# Recognition of a ThiamineS protein by an antibody Fv

The target was a ThiamineS protein from Desulfovibrionales.

Target sequence (residues cited without a prefix): MDIEIKCFATLSRFTPEGGRMQLDGGTTVAGVMQALGIAADDVKIVFINGIHATPETVLQSGDRLGLFPAVGGG

Starting Fv (heavy chain H: and light chain L:, each numbered sequentially): VH: QITLKESGPTLVKPTQTLTLTCTFSGFSASSSSFGVSWIRQPPGKALEWLALINFRDQKLNNPSLKSRLTVTKDTSKNQVVLTMTNMDPVDTATYYCARGDFSRTFYYWGQGTLVTVSS VL: DIQMTQSPSSLSTSVGDRVTITCRASQGISLLLAWYQQKPGKAPKLLIYEADKLESGVASRFSGSGSGTDFTFTISSLQPEDVATYFCQQYPTNHTTFGQGTKLEIK

Predicted starting complex, target first:
């Protein structure tokens, strides 16, 4: 399956060239984070298609994944 | 060019159901970047987000209004439709539809339509 | 729900002055804050997204800063066309919320 992905702020360096990934069916957001080398504790906010999601969410082909850092401030 | 325009009744009686249509152009409802929200603004007051629909027909409603709101889209007509039940005078507001995404949020807005709820 | 508290509620100042408006979120929202301009009878216009990124076509005198809970919007040199209401928006949650607005006027 094929997804779009954008990693923001301090995570921006993990965004794949072209902003797309090929994945096996059933891959979760956590699986993508592992594949990109992103530590789970570094991601605070996950969006899929404009809706807040979790690391356990299963991706579908054509999804748009956004990852935002665990930036201090709260 | 991207445009959105709200249409529907401008006067509604208390307890009636409001139906508003957002007609858009310059982007597709089947695009993976599609996301349209409804937002309202009572005269002189803050904006209030109402609902969102995306290209997969996933929907979110403002939890304070959840049971009153239905949002749907018609991809072939380039339309998003808001239905809001049991209207009350406090629901008097300008209603907007807006295109957004999680990066830039609401970057295109319709002109808005004032809906007055009065006996 | 995340509440956005904006200050001041209104501001009257002179052309050429520096304008500063603040928003505070009731809990941490990272960088996911936007600023809008709204003129009477018009739809809001997005100025700033992701706390400090200028939307395309927006004049460079507008800027934003902050992260976490405390955010600042600045107009470096007020122009006559900047008379409007300004407000912030948080969007890291499924229930996006807006600040109550700051009405900006010229003395």
């Amino acid at each position: 399956m094929d997804i779009e992905i954008k990693c923001f702020a301090t995570l921006s360096r993990f965004t794949p060239e072209g902003g797309r990934m090929q994945l096996d069916g059933g891959t979760t957001v956590a699986g993508v984070m592992q594949a990109l080398g992103i530590a789970a504790d570094d991601v605070k906010i996950v969006f899929i298609n404009g809706i807040h999601a979790t690391p356990e969410t299963v991706l579908q082909s054509g999804d748009r994944l956004g990852l935002f850092p665990a930036v201090g401030g709260g | 060019q991207i445009t959105l325009k709200e249409s529907g009744p401008t006067l509604v009686k208390p307890t009636q159901t409001l139906t508003l249509t957002c007609t858009f152009s310059g982007f597709s409802a089947s695009s993976s970047s599609f996301g349209v929200s409804w937002i309202r603004q009572p005269p002189g007051k803050a904006l209030e987000w109402l609902a969102l629909i995306n290209f997969r027909d996933q929907k979110l409603n403002n939890p304070s209004l959840k049971s009153r709101l239905t949002v749907t889209k018609d991809t072939s007509k380039n339309q998003v439709v808001l239905t809001m039940t049991n209207m009350d005078p406090v629901d008097t507001a300008t209603y907007y539809c807006a295109r957004g995404d999680f990066s830039r949020t609401f970057y295109y807005w319709g002109q808005g339509t004032l809906v007055t709820v009065s006996s | 729900d995340i509440q956005m508290t904006q200050s001041p509620s209104s501001l009257s100042t002179s052309v050429g002055d520096r304008v500063t408006i603040t928003c505070r979120a009731s809990q941490g929202i990272s960088l996911l804050l936007a600023w809008y301009q709204q003129k009477p009878g018009k739809a809001p216009k997005l100025l700033i997204y992701e706390a400090d990124k200028l939307e395309s076509g927006v004049a460079s005198r507008f800027s934003g800063s902050g992260s976490g809970t405390d955010f600042t919007f600045t107009i470096s040199s007020l122009q006559p066309e900047d008379v409007a209401t300004y407000f912030c928006q948080q969007y890291p949650t499924n229930h996006t919320t807006f600040g109550q607005g700051t009405k900006l006027e010229i003395k």

All structures and effects on binding described here were computed, and none was measured.

## The heavy-chain loops, from Asn49 to Arg64

The first mutant carried H:Ser33Asp in CDR-H1, where the serine had rested against Arg64. Following this edit, predicted binding was enhanced, and the mutant became the baseline. The aspartate still lay against Arg64, while H:Phe102 shifted from Phe47, Gly66 and Phe68 toward Glu4, Ile5 and Lys6. A negative charge beside the arginine probably helped, although no salt bridge appeared.

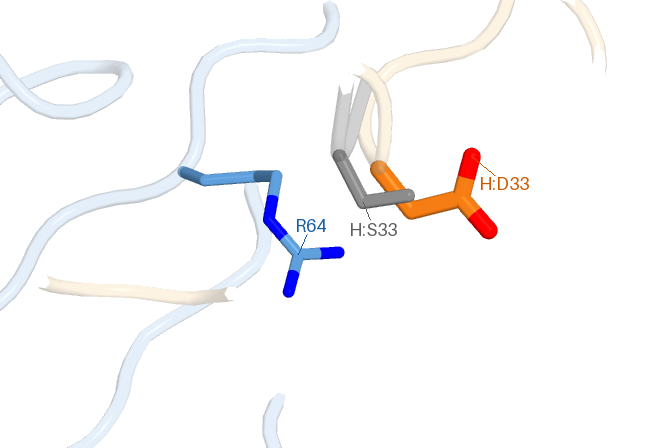
H:Ser33Asp beside Arg64, with the old side chain gray, the new one orange and target residues blue. The close-ups each come from a single predicted structure, whose polar contacts are dashed; a bond that most other predictions lack is treated as absent in the text.

H:Arg56Asn replaced a CDR-H2 arginine that formed a salt bridge with Asp63, lay against Gln60, and hydrogen-bonded to Gln60 and the Ser61 backbone. What this edit did to modelled binding was weaken it, so the baseline stood. The asparagine only grazed Asn49, and H:Phe102 slid back toward Phe47 and Gly66. A short, neutral amide presumably lacked both the reach and the charge for this polar patch.

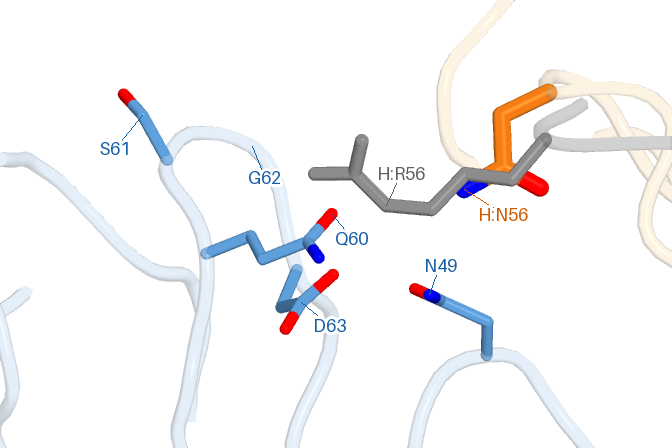
H:Arg56Asn with Asn49, Gln60, Ser61 and Asp63.

H:Arg56Leu put a hydrophobic side chain in place of the same arginine and its bonds to Gln60, Ser61 and Asp63. The prediction was a probable impairment, and arginine was retained. Leucine merely brushed Asn49, Gln60 and Asp63. Together, the two replacements suggested that the charged hydrogen-bond network was what mattered here.

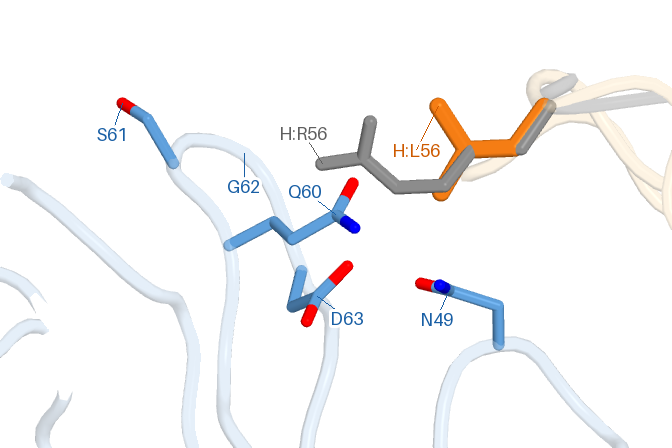
H:Arg56Leu with Asn49, Gln60, Ser61 and Asp63.

H:Gln58Leu altered a glutamine that lay against Ile51. In comparison to the baseline, this mutant showed a large loss of predicted affinity and was set aside. It could not be placed reliably on the target, so no contacts explained the result. A hydrophobic neighbour was evidently no guarantee that leucine would suit the position.

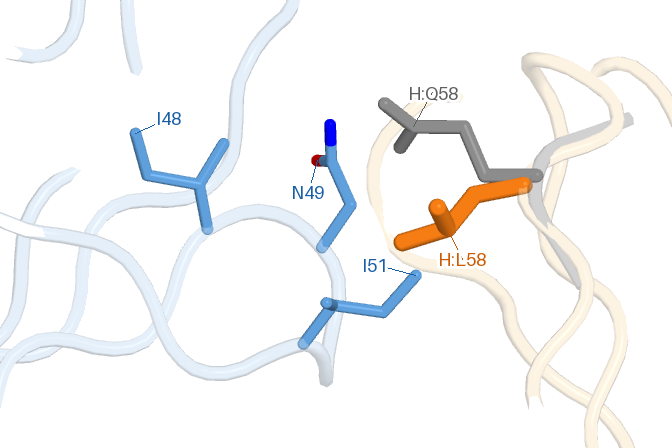
H:Gln58Leu laid onto the baseline pose, near Ile48, Asn49 and Ile51.

H:Ser32Trp enlarged a CDR-H1 residue that touched Gly62. Following the edit, computed binding was reduced, and serine stayed. The tryptophan reached Glu4, and its backbone hydrogen-bonded to Arg64. These added contacts did not account for the loss, though a bulky ring may have been awkward among charged side chains.

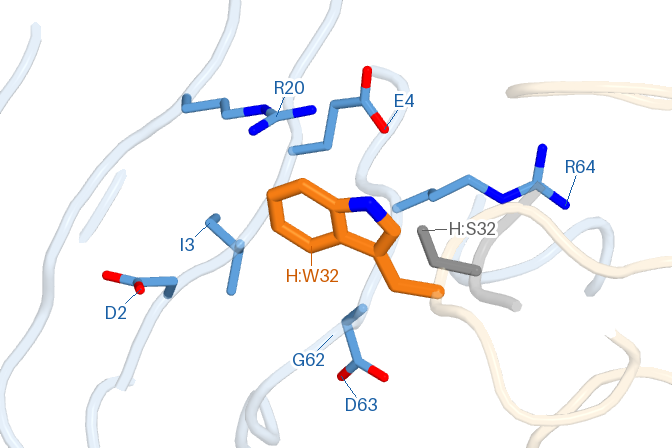
H:Ser32Trp with Glu4, Arg20, Gly62 and Arg64.

## CDR-H3 and the face of the sheet

H:Phe102Trp changed the aromatic residue that lay across Glu4, Ile5, Lys6, Phe8, Arg64 and Leu65. What the edit did to predicted binding was strengthen it, and it entered the baseline. Tryptophan touched the same six residues, while H:Arg104 gained contact with Gly50. The larger indole probably covered this stretch of two strands more fully.

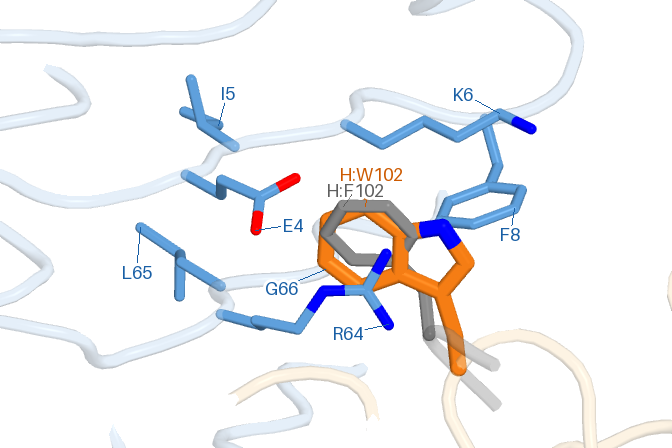
H:Phe102Trp with Glu4, Ile5, Lys6, Phe8, Arg64 and Leu65.

The next mutant combined H:Asp101Arg, H:Ser103Val and H:Arg104Gln. The aspartate and serine had no steady partners, whereas the arginine lay against Phe47 and Gly50 and hydrogen-bonded to the Gly50 backbone. The computed verdict was a probable impairment, and none of the edits was kept. H:Arg101 made a backbone hydrogen bond to Arg64 and H:Val103 met Phe47 and Phe68, but H:Gln104 scarcely reached Gly50. The lost bond, or a new positive charge near Arg64, may have outweighed the added packing.

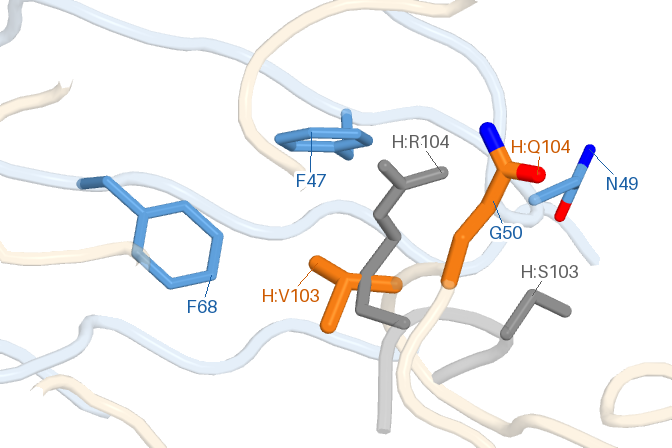
H:Ser103Val and H:Arg104Gln with Phe47, Gly50 and Phe68.

H:Arg104Lys came with L:Gly28Ser and L:Leu32Gln. The arginine had engaged Phe47 and Gly50, the glycine had no lasting contact, and the leucine had touched Phe68. In comparison to the baseline, the mutant showed a large loss of expected affinity and was dropped. Lysine preserved the bond to Gly50 without the packing, L:Ser28 bonded to the Val71 backbone, and L:Gln32 lay against Phe8 and Phe68. The lost packing and a polar amide among aromatic rings were both plausible costs.

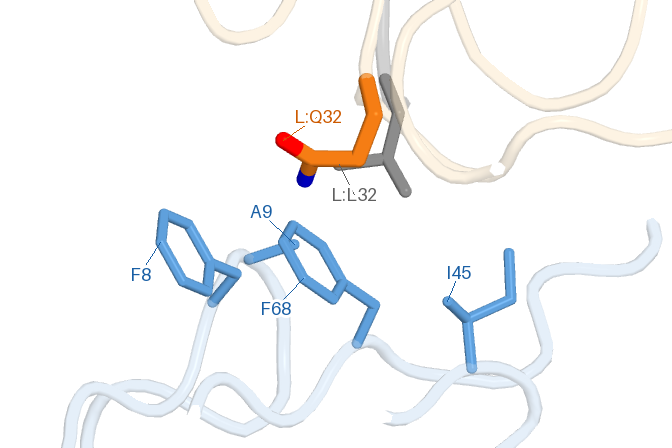
L:Leu32Gln with Phe8, Ala9, Ile45 and Phe68.

H:Trp102Phe reversed the earlier edit over the sheet and was joined by L:Ser30Asn and L:Leu31Asn. The serine had touched Val71, and the leucine had skimmed Ala9. Following these edits, modelled binding was reduced, leaving the baseline in place. Both asparagines met Ala9, but phenylalanine held only Lys6, Phe8 and Arg64, and H:Ser32 and H:Asp33 no longer leaned on Arg64. The result agreed with the earlier preference for tryptophan, although the asparagines could also have contributed.

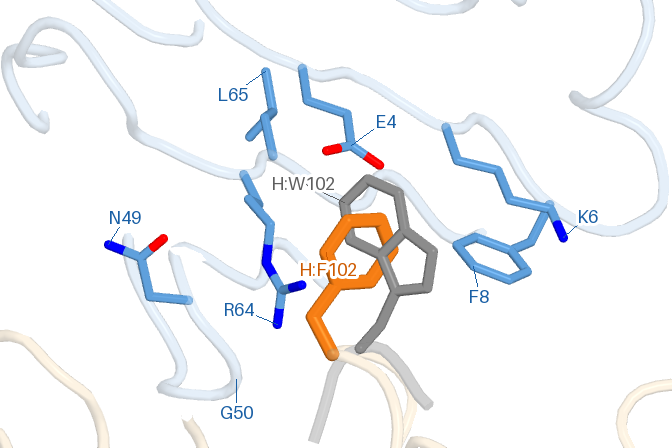
H:Trp102Phe with Glu4, Lys6, Phe8, Arg64 and Leu65.

## The flanks: the target's C-terminal tail and the Asp63 loop

H:Gly35Gln, L:Leu31Phe and L:Pro92Ser were made together. The glycine had no steady contact, the leucine only skimmed Ala9, and the proline rested on Ile45 while its backbone bonded to His52. What these edits did to computed binding was strengthen it, and all three were carried forward. L:Phe31 spread across Ala9, Phe68 and the tail from Pro69 to Gly72. L:Ser92 kept the backbone bond, L:Leu32 picked up Ile45, and H:Gln35 grazed Asn49 and Gly50. The broad aromatic contact was a plausible explanation, but no mutant isolated it.

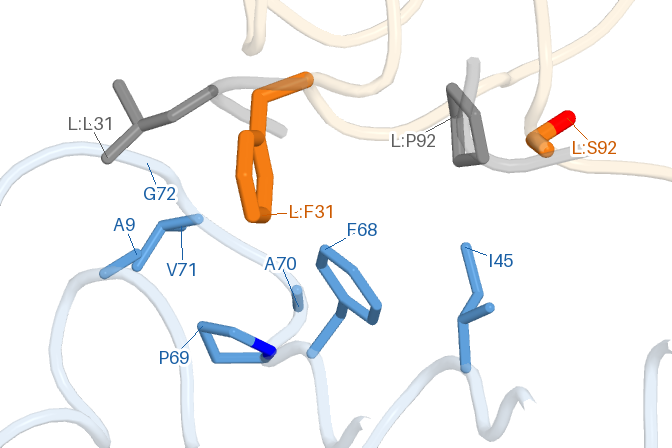
L:Leu31Phe and L:Pro92Ser with Ala9, Ile45 and Phe68 through Gly72.

L:Tyr91Phe removed the hydroxyl from a CDR-L3 residue in glancing contact with Phe47 and His52. The prediction was a probable wash, and tyrosine remained. Phenylalanine lightly touched Phe47 and Phe68, and the hydroxyl seemed to matter little at so marginal a contact.

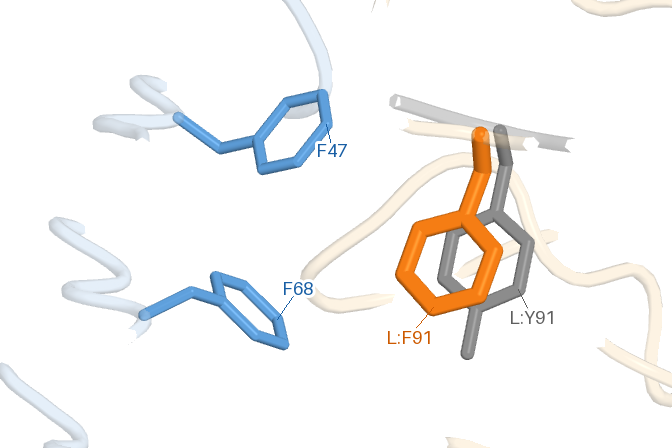
L:Tyr91Phe with Phe47 and Phe68.

Another mutant combined H:Ser32Tyr, H:Phe55Pro and H:Arg56Gln. The serine had bonded to Glu4 and touched Arg64, the phenylalanine had covered Asn49, and the arginine had held Gln60, Ser61 and Asp63. In comparison to the baseline, this binder showed a large loss of predicted affinity and was discarded. Tyrosine met Glu4, Gly62 and Arg64 and bonded to Arg20, while proline made no steady contact. Glutamine hydrogen-bonded to Asp63 and the Ser61 backbone but could form no salt bridge. The missing charge probably contributed, perhaps along with the lost packing on Asn49.

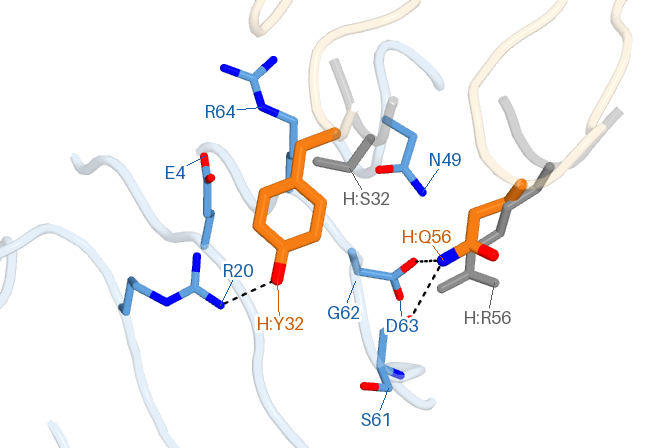
H:Arg56Gln and H:Ser32Tyr with Glu4, Arg20, Ser61, Asp63 and Arg64.

H:Phe55Gly was tried with L:Phe31Leu and L:Leu32Phe. The old residues had contacted, respectively, Asn49, the patch of Ala9 and Phe68 through Gly72, and the pair Ile45 and Phe68. Following the edits, expected binding was reduced, and the baseline was unchanged. Glycine lost hold of the target, L:Leu31 retained only Val71, and L:Phe32 added Lys44. A ring at L:32 apparently did not make up for the two removed elsewhere.

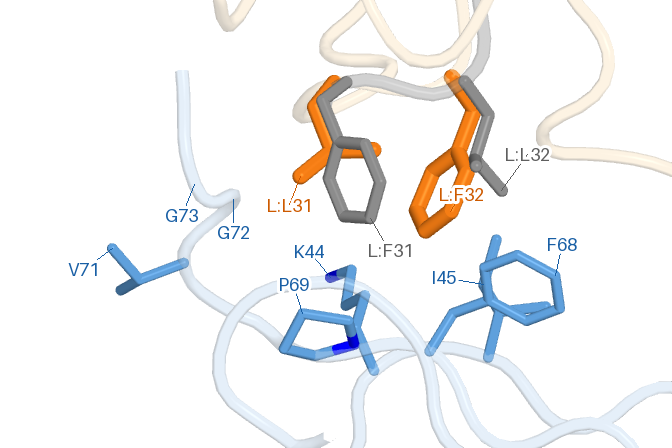
L:Phe31Leu and L:Leu32Phe with Lys44, Ile45, Phe68 and Val71.

L:Ser30Leu replaced a CDR-L1 serine that hydrogen-bonded to the Ala70 backbone. What this edit did to modelled binding was strengthen it, and the mutant became the baseline. Leucine gave up the bond and settled against Ile45 and Ala70. Covering these nonpolar side chains was probably worth more than a hydrogen bond for which water could compete.

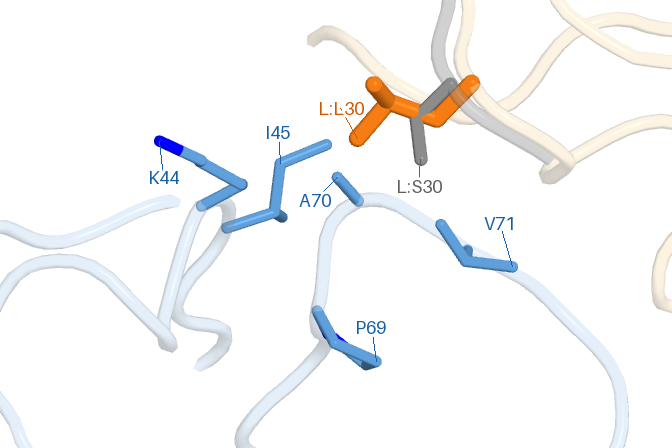
L:Ser30Leu with Lys44, Ile45, Ala70 and Val71.

H:Asn54Asp, H:Arg56Ser and L:Ser92Gly changed three polar residues. The asparagine had bonded to the Asn49 backbone, the arginine to Gln60, Ser61 and Asp63, and the serine, through its own backbone, to His52. The computed verdict was a probable impairment, and a large one, so the edits were rejected. Glycine preserved the His52 bond, but H:Asp54 only brushed Asn49 and Ile51, and H:Ser56 had no steady partner. The loss of CDR-H2's polar bonds was the likeliest cause.

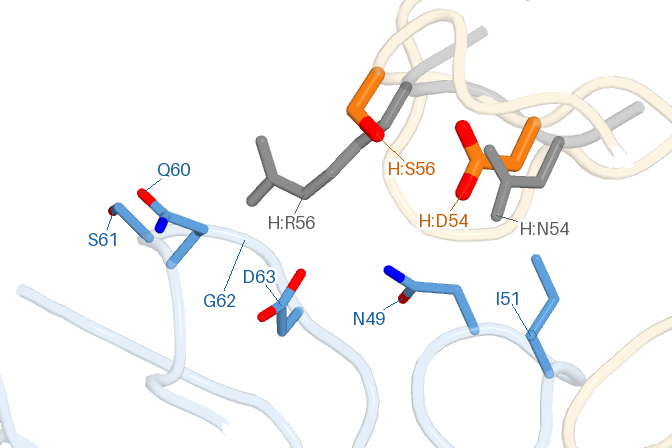
H:Arg56Ser and H:Asn54Asp with Asn49, Ile51, Gln60, Ser61 and Asp63.

## The interface as a whole

The best design carried H:Ser33Asp, H:Gly35Gln, H:Phe102Trp, L:Ser30Leu, L:Leu31Phe and L:Pro92Ser. It was predicted to bind far better than the starting Fv, and its interface was modelled with confidence.

Final sequence: VH: QITLKESGPTLVKPTQTLTLTCTFSGFSASSSDFQVSWIRQPPGKALEWLALINFRDQKLNNPSLKSRLTVTKDTSKNQVVLTMTNMDPVDTATYYCARGDWSRTFYYWGQGTLVTVSS VL: DIQMTQSPSSLSTSVGDRVTITCRASQGILFLLAWYQQKPGKAPKLLIYEADKLESGVASRFSGSGSGTDFTFTISSLQPEDVATYFCQQYSTNHTTFGQGTKLEIK

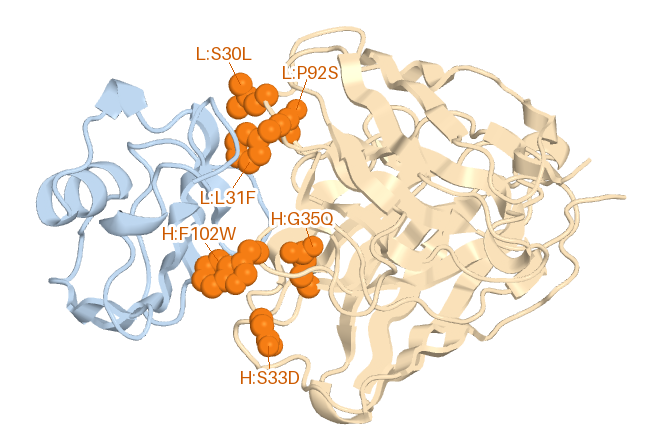
The final complex, with the target pale blue, the binder pale orange and side chains that differ from the start as orange spheres.

The predictions favored a large aromatic side chain on the target's sheet, with tryptophan preferred to phenylalanine at H:102. Beside it they favored complementary charges: aspartate at H:33 near Arg64, which also paired with H:Asp101 in the final model, and arginine at H:56 to span Gln60, Ser61 and Asp63. Around Ile45, Phe68 and the tail, they favored a hydrophobic CDR-L1 of L:Leu30, L:Phe31 and L:Leu32, though only the first was tested alone. Hydrogen bonds from H:Asn54, H:Arg104 and L:Asn94 to the target backbone at Asn49, Gly50 and His52 rounded out the interface.

The clearest things to avoid, by these predictions, were a shorter, neutral residue at H:56, leucine at H:58 and tryptophan at H:32. Combined edits argued less directly against replacing H:Phe55 or H:Arg104, or putting polar amides into CDR-L1. New contacts alone did not ensure better predicted binding, especially when established ones were lost in exchange.